# Substitutions in a minibinder designed against BioC

The target was the biotin synthesis protein BioC from Enterobacterales.

Target sequence: MTALDLSLPMLQQARDRKAAHHYLLADIEAIPHDAGIFDLAWSNLAVQWCGDLRDALSELYRVVRPGGVVAFTTLCQGSLPELRQAWQAVDNRAHANSFLPEEAIDHALRGWRAYRHTQAMTLWFEDALSAMRSLKGIGATHLHEGRESDVLTRARLRKIQLAWPQRQGKYPLTYHLFMGVIERD

Starting binder sequence: DEEDEDEDDEFDFEEFIEFFEEFARRFRDKGDLSLFELLLAFLMKYFFNNLFHYTHDSKASRQPFIKYLFSFLFLQFMFQVFIQQFEDKE

Here is the predicted structure of the unmutated complex.
């Protein structure tokens, strides 16, 4: 069995166990493999960074064999409003933090046998830095680091923390997680 | 009957979130990143081992398989959100 996993930390853990025979990190829009080679494509929070969701999912679909599955997640509209609000206080430019609405994700699945579940949740952190660190774990740091890749300054962090919508002294991050499974015909 | 509450009865996302936040806090308080990483590795090994049974068993029901995939997509998401709380301090 061969599985494709685009979640870097999970790929290292899976290789140590050797539960699947082959794991690859790849550019999801141009996976360097022939069609029908994988039993499973596993893309946790990787497809939302591609230019076109249907194109990214089509590449995953292509490399999976008939009878295999594509499993993926993406954030949809309503995610991370606290982050957007906090960064508006630091950067006067509007950041293009446009998650797709669930309807657009459903449209990207058109023509495929697919299953879906959307889970809304709020996760609570002790401070803004802790909340932003969690975004590294899901590969979302470029959502707030726009044009500049420079280190976050203390002055910027202070402004972000003051602007973060706080509830009961905690710093929330709101997610709308879309989970999808596509059956390869 | 996917319109019924059967899926909620099988896996309660809100209850898992509460459990996982408490679990992650206990590991953070102990400062033992290696135990947190070992638990994640164990769960991912268990996941992939059980996944082979579903993907190669032609008699397996698709509904339990789909719910299994959703549960592990969500589990992995929760681990990825919280694992970074430890790495930058080690």
């Amino acid at each position: 069995m061969t599985a494709l996993d685009l979640s870097l930390p999970m790929l290292q853990q899976a290789r140590d166990r050797k539960a699947a025979h082959h794991y690859l990190l790849a550019d999801i829009e141009a996976i360097p493999h022939d069609a029908g080679i994988f039993d499973l494509a596993w893309s946790n929070l990787a497809v939302q960074w591609c230019g076109d969701l249907r194109d990214a999912l089509s590449e995953l679909y292509r490399v999976v064999r008939p009878g295999g599955v594509v499993a993926f997640t993406t954030l949809c509209q309503g995610s991370l409003p606290e982050l957007r609000q906090a960064w508006q206080a630091v950067d006067n430019r509007a950041h293009a933090n446009s998650f797709l609405p669930e309807e657009a994700i459903d449209h990207a699945l058109r023509g495929w046998r697919a299953y879906r579940h959307t889970q809304a949740m709020t996760l609570w952190f002790e401070d803004a830095l802790s909340a932003m660190r969690s975004l590294k774990g899901i590969g979302a740091t470029h959502l707030h680091e726009g044009r500049e890749s420079d280190v976050l300054t203390r002055a910027r962090l202070r402004k972000i923390q003051l602007a973060w919508p706080q509830r009961q002294g905690k710093y929330p991050l709101t997610y709308h997680l879309f989970m999808g499974v596509i059956e390869r015909d | 009957d996917e319109e019924d509450e059967d899926e909620d009865d099988e896996f309660d996302f809100e209850e898992f979130i509460e459990f996982f936040e408490e679990f992650a806090r206990r590991f953070r308080d102990k400062g033992d990143l290696s135990l947190f990483e070992l638990l994640l590795a164990f769960l991912m090994k268990y996941f992939f081992n059980n996944l082979f049974h579903y993907t190669h068993d032609s008699k397996a029901s698709r509904q339990p398989f789909i719910k299994y995939l959703f549960s592990f997509l969500f589990l992995q998401f929760m681990f990825q959100v919280f694992i970074q709380q430890f790495e930058d301090k080690e």

All structures and outcomes below came from computational prediction and assessment of the binding interface, and none was measured.

## 1. Q84A and Q85K

With Q84A and Q85K in place, predicted binding rose above that of the starting design, and this variant became the template. In binder helix 3, Gln84 had rested against target Arg133, Lys136 and Gly137, whereas the smaller Ala84 sat against Ser134 and Gly137 on a target helix. Binder Gln85 had hydrogen-bonded to the backbone of target Ser130; Lys85 instead bonded to the backbone of target Trp124 and lay against Phe125. A methyl group may fit the helix surface better, and lysine's length may help it reach the strand, but the two effects were not separated.

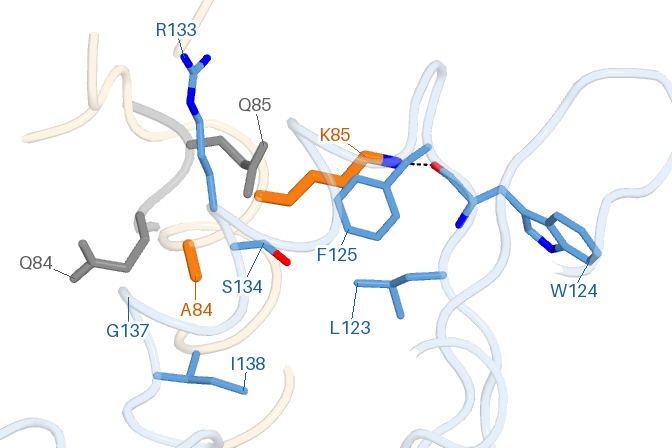
Q84A and Q85K near target Trp124, Phe125, Ser134 and Gly137, with old side chains in gray, new ones in orange and target residues in blue. Here and below, any dashes link polar atoms that lie close in one sampled model; the text goes by what most predictions agree on, which may be fewer bonds.

## 2. F52V and F77Y

Following F52V and F77Y, the target was predicted to be bound far worse than by the template. Binder Phe52, in helix 2, had touched target Met1, while Phe77, in helix 3, had been surrounded by target Leu45, Leu75, Met121, Tyr175 and Leu177. The variant could not be placed reliably. A hydroxyl may be costly to bury in that largely nonpolar pocket, although F52V could also have contributed.

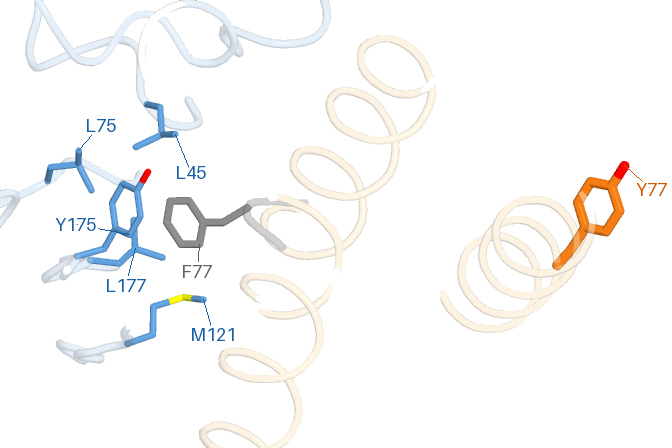
F77Y overlaid on the template's pose, with target Leu45, Leu75, Met121, Tyr175 and Leu177.

## 3. I66M and L69F

With I66M and L69F applied, modelled binding was greatly reduced. Both positions lie in binder helix 3 and had contacted target Val181, with Ile66 also meeting target Tyr115. No dependable binding arrangement emerged. These target strands may favor compact, branched side chains over a longer methionine or a bulky ring.

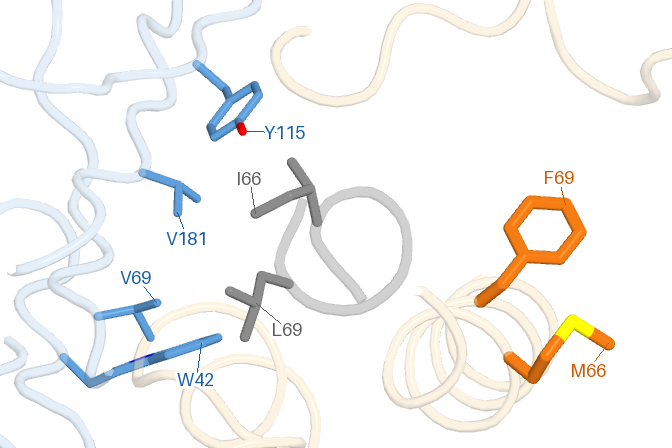
I66M and L69F overlaid on the template's pose, with target Trp42, Val69, Tyr115 and Val181.

## 4. M44E and L73T

With M44E and L73T in place, computed binding fell sharply, and the binder's position became uncertain. Met44, in binder helix 2, had lain against target Trp42. Leu73, in helix 3, had filled a site formed by target Trp42, Ala71, Phe72, Thr73 and Met179, and made a backbone hydrogen bond to target Asn44. A charged glutamate and a short, polar threonine probably covered this hydrophobic region poorly.

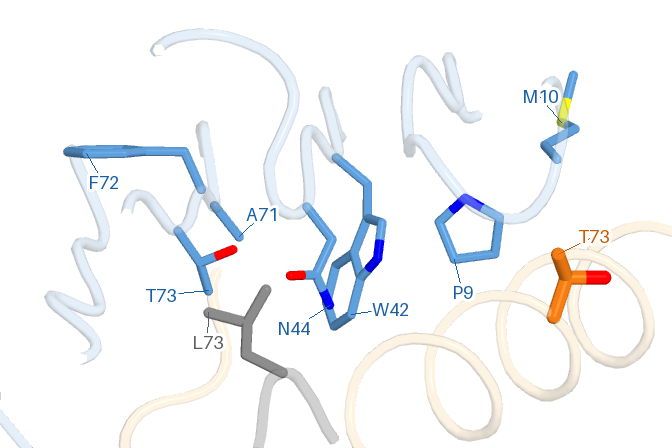
L73T overlaid on the template's pose, with target Trp42, Asn44, Ala71, Phe72 and Thr73.

## 5. F74L and Q76W

Following F74L and Q76W, the variant was expected to bind less well than the template. In binder helix 3, Phe74 had contacted target Gln119 and Met121, and Gln76 had hydrogen-bonded to target Trp42 and Asn44. The binder adopted a different pose, in which Trp76 had no stable partner and Leu74 took the site previously filled by binder Leu73. Losing the glutamine amide, which can both donate and accept hydrogen bonds, may have freed the helix to move.

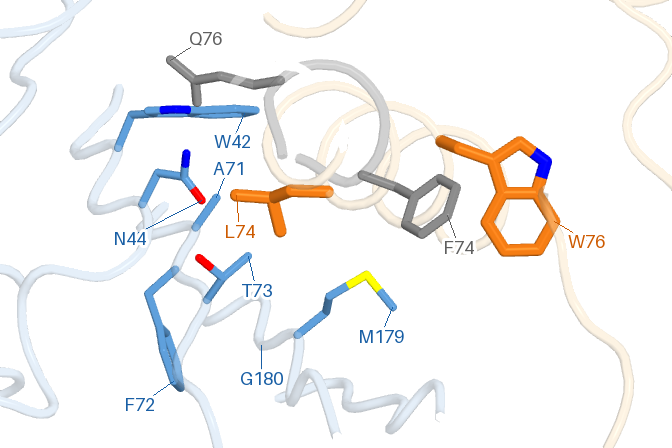
F74L and Q76W with target Trp42, Asn44, Ala71, Phe72, Thr73 and Met179.

## 6. F52Y, R62F and L73V

With F52Y, R62F and L73V applied, predicted binding was much weakened. The pose changed, and neither Tyr52 nor Phe62 of the binder engaged the target steadily. The contact with target Met1 was thus lost, as was the salt bridge from Arg62, in binder helix 3, to target Glu183. Binder Val73 lay against target Met121, Leu177 and Met179, away from Trp42. Like threonine, valine may be too short for the leucine's site, although the missing salt bridge is another plausible cause.

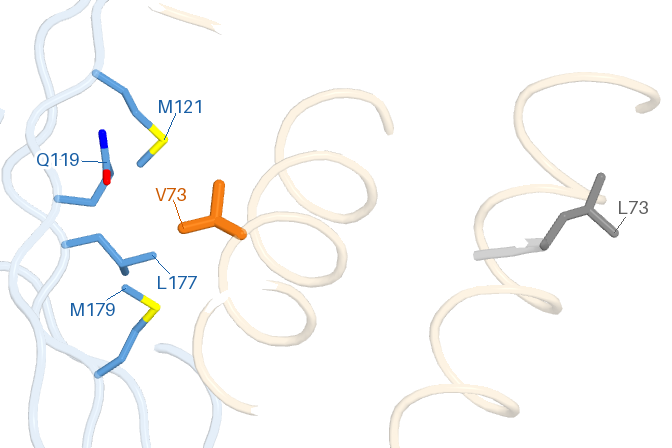
L73V with target Gln119, Met121, Leu177 and Met179, the template overlaid on the new pose.

## 7. Q80F and E90Q

With Q80F and E90Q in place, modelled binding stayed about level, and the template was retained. Gln80, in binder helix 3, had only grazed target Pro9, Asn44, Leu45 and Ile138, whereas Phe80 settled against target Ser7, Leu8, Leu11 and Asn44. Binder position 90, in a loop, made no lasting contact in either form. The contacts did not explain why the closer packing brought no gain.

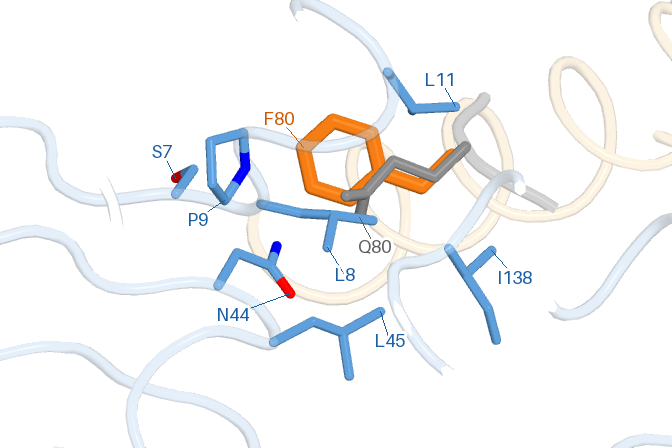
Q80F with target Ser7, Leu8, Leu11 and Asn44.

## 8. F48I and A84I

Following F48I and A84I, predicted affinity was far below the template's. Phe48, in binder helix 2, had covered target Asp5, Leu40 and Trp42, but Ile48 held none of these contacts. Binder Ile84 merely brushed target Arg133 and Gly137, where alanine had sat closely against Ser134 and Gly137. The pose shifted, and binder Phe65 left target Val69. Isoleucine may have offered too little reach at one position and too much bulk at the other.

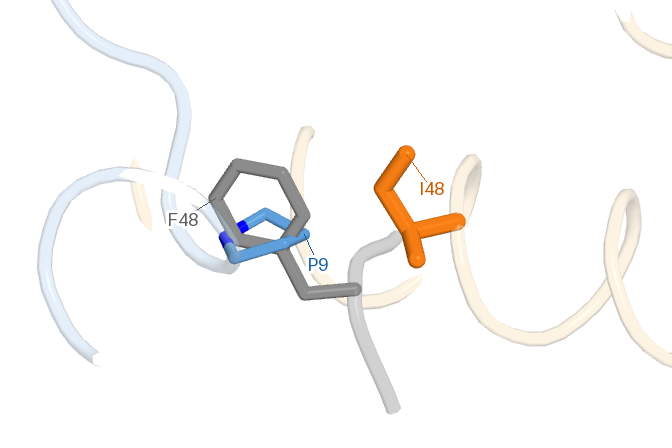
F48I with target Pro9, the template overlaid on the new pose.

## 9. L51I and T55F

With L51I and T55F applied, computed binding was enhanced, and both were carried into a new template. In binder helix 2, Thr55 had lacked a steady partner, whereas Phe55 lay on target Gly68 and Val69. Binder Leu51 had contacted target Met1, but Ile51 only skimmed target Leu40; elsewhere, binder Met44 gained target Met10. Glycine leaves a strand surface open to a flat ring, so Phe55 plausibly extended the interface, though it was not tested alone.

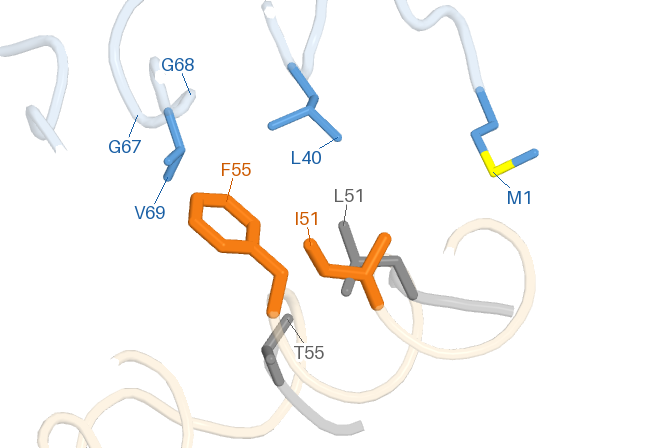
T55F and L51I with target Met1, Leu40, Gly68 and Val69.

## 10. F48L and F74Y

With F48L and F74Y in place, predicted binding dropped steeply. Binder Leu48 lost the contacts that phenylalanine had made with target Leu40 and Trp42. Binder Tyr74 kept target Gln119 and added Met121. Among other changes, binder Met44 left target Trp42, and Ile17, in binder helix 1, left target Met121. A second aliphatic replacement had now disengaged at position 48, suggesting that a ring was needed to reach this patch, but F74Y may have shared in the loss.

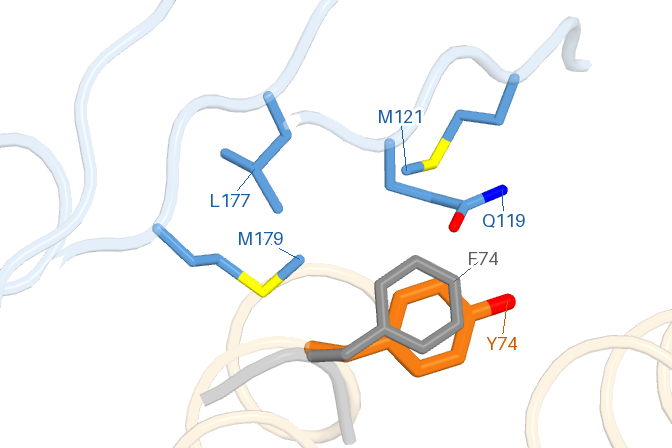
F74Y with target Gln119, Met121, Leu177 and Met179.

## 11. E37L and F48Y

Following E37L and F48Y, the target was expected to be bound far more weakly than by the template. Position 37, in binder helix 2, had no stable target contact before or after. Binder Tyr48 retained target Trp42 but lost Leu40. Binder Met44 also parted from target Met10 and Trp42, and binder Ile17 from target Met121. All three replacements of Phe48 had given up the Leu40 contact, so this patch may prefer a wholly nonpolar ring, although an indirect effect of E37L was not excluded.

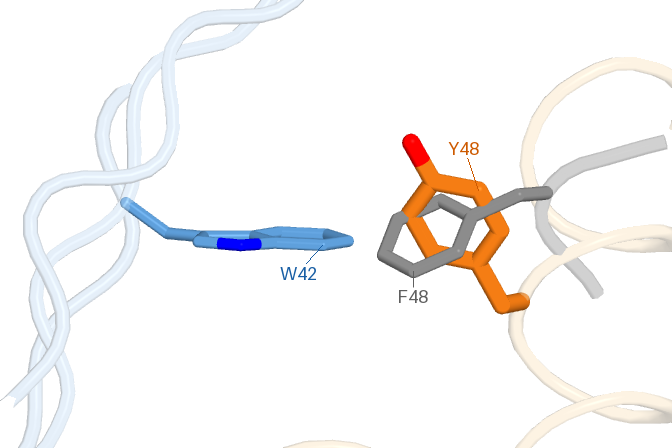
F48Y with target Trp42, the template overlaid on the new pose.

## 12. D29E and F74Y

With D29E and F74Y applied, modelled binding was markedly reduced. Neither acidic residue at position 29, in binder helix 1, engaged the target steadily. Binder Tyr74 touched target Met121 and Met179 in addition to Gln119, while binder Ile17 again lost Met121. The tyrosine may have disturbed neighboring packing, but the contacts did not clearly account for so large a decline.

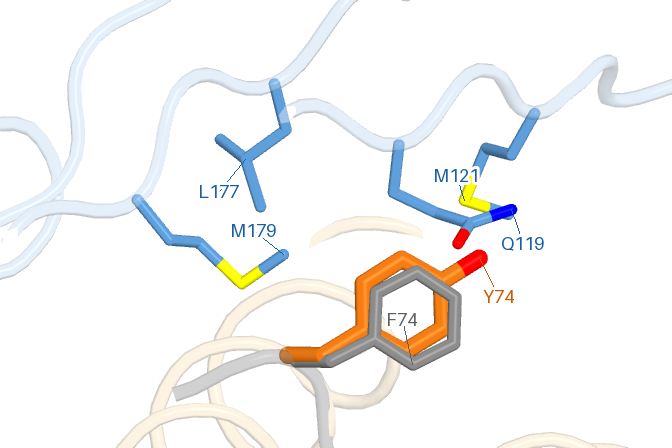
F74Y beside target Gln119, Met121, Leu177 and Met179.

## 13. F52K, M78L and Q80Y

With F52K, M78L and Q80Y in place, predicted binding rose, and the variant became the template. Binder Lys52 and Leu78 preserved their predecessors' contacts with target Met1 and Met121, respectively. Binder Tyr80 rested against target Leu8 and Asn44, where glutamine had made only glancing contact. Binder Leu73 gained packing against target Asn44, although contacts with target Met10 and Leu75 were lost. Closer packing around Asn44 may have helped, but a ring at position 80 had brought no gain in variant 7, and no single substitution could be credited.

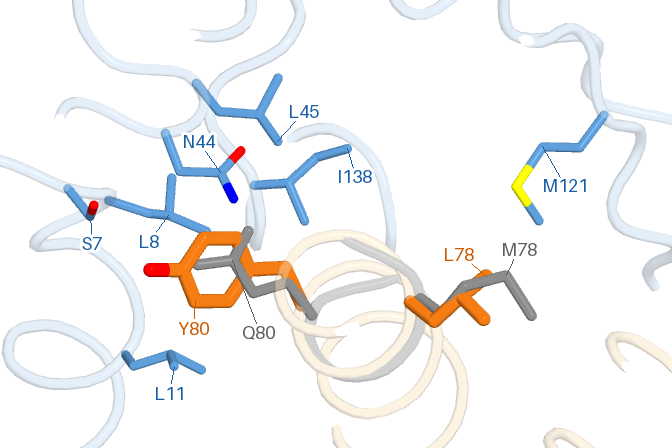
Q80Y and M78L with target Leu8, Asn44 and Met121.

## 14. F74Y and Q76S

Following F74Y and Q76S, computed binding was far poorer than the template's. Binder Ser76 kept a hydrogen bond to target Asn44 but not to Trp42, and binder Leu73 lost both its backbone bond to Asn44 and its packing there. Binder Tyr74 added target Met179 to Gln119 and Met121. Serine was probably too short to bridge glutamine's two partners, though its effect could not be separated from that of F74Y.

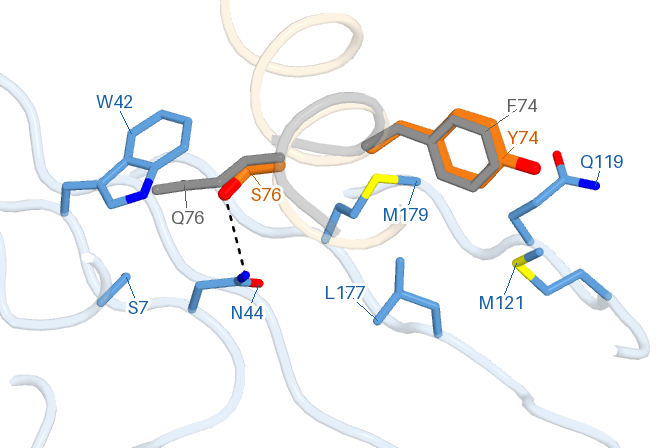
F74Y and Q76S with target Trp42, Asn44, Gln119, Met121 and Met179.

## 15. L69T and F74Y

With L69T and F74Y applied, binding was predicted to be severely reduced. Binder Leu69 had contacted target Val181, and binder Phe74 had contacted target Gln119 and Met121. The modelled complex was too uncertain to define new contacts. A small polar threonine would probably cover Val181 less well than leucine, but either substitution could have been responsible.

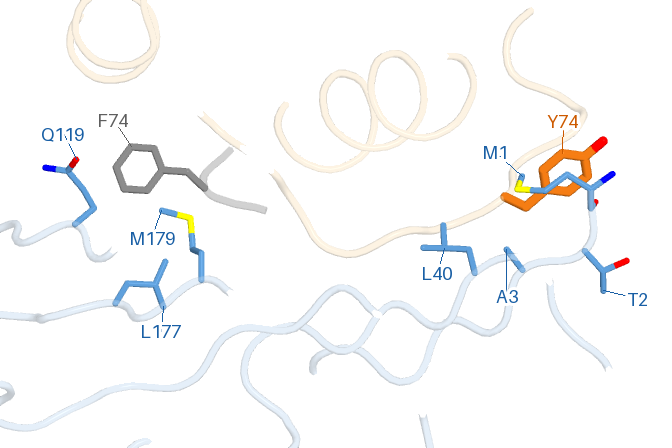
F74Y overlaid on the template's pose, with target Met1, Leu40, Gln119, Leu177 and Met179.

## 16. F74Y, D88E and K89E

With F74Y, D88E and K89E in place, expected binding stayed roughly level, and the template was kept. Binder Tyr74 retained target Gln119 but not Met121. Binder Asp88 and Lys89 had lacked steady partners, whereas Glu88, at the end of helix 3, lay against target Arg133 and Ser134, and Glu89, in the following loop, brushed target Trp124, Phe125, Glu126 and Ser130. These contacts may have offset a cost of the tyrosine, or its effect may depend on the accompanying substitutions.

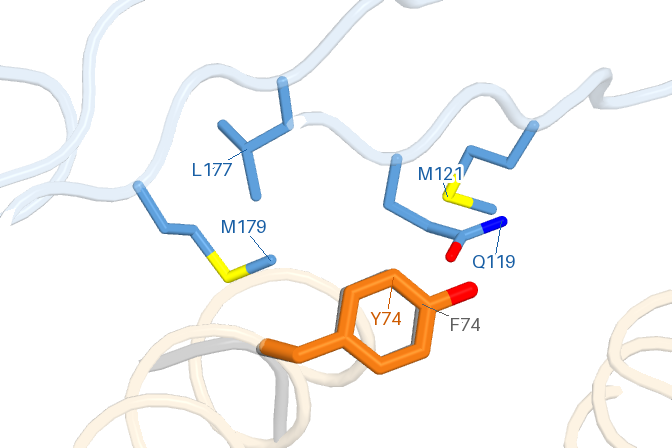
F74Y near target Gln119, Met121, Leu177 and Met179.

## Final design and target preferences

Variant 13 was the best overall, with a confidently modelled interface and far better predicted binding than the starting design. It carried L51I, F52K, T55F, M78L, Q80Y, Q84A and Q85K.

Final binder sequence: DEEDEDEDDEFDFEEFIEFFEEFARRFRDKGDLSLFELLLAFLMKYFFNNIKHYFHDSKASRQPFIKYLFSFLFLQFLFYVFIAKFEDKE

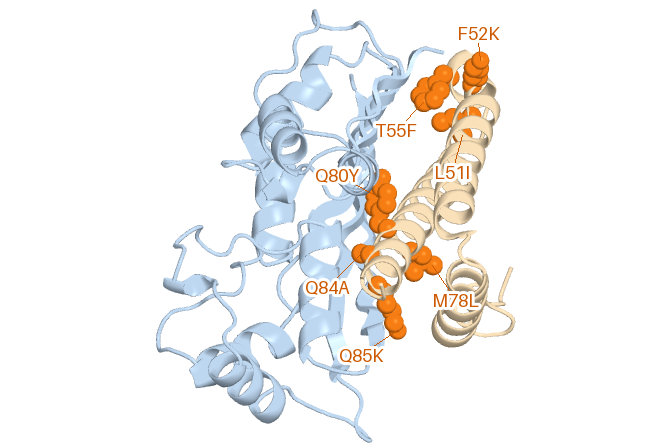
The final complex, with the target in pale blue, the binder in pale orange and side chains that differ from the start as orange spheres.

The predictions favored a hydrophobic face of binder helix 3 laid across the target's strands. It comprised branched aliphatic Ile66 and Leu69 at target Val181, Leu73 between target Trp42 and Met179, and Phe77 in the pocket by target Leu45 and Leu177. Binder Phe70, never varied, covered target Tyr115 to His117 and Met179 to Val181. From helix 2, the favored design placed Met44 and Phe48 at target Trp42, and Phe55 over target Gly68 and Val69.

Around this core, the predictions favored long polar side chains, with binder Gln76 bridging target Trp42 and Asn44, Arg62 pairing with target Glu183, and Lys85 reaching the backbone of target Trp124. A small residue at binder position 84 appeared to suit the helix at target Gly137.

Because substitutions were always combined, the preferences at single positions remained inferences. The predictions argued against polar groups at binder positions 44, 69, 73 and 77, shorter side chains at 73 and 76, added bulk at 69, 76 and 84, and replacement of Phe48. They also favored keeping Phe74, since no variant with tyrosine or leucine there improved on its template.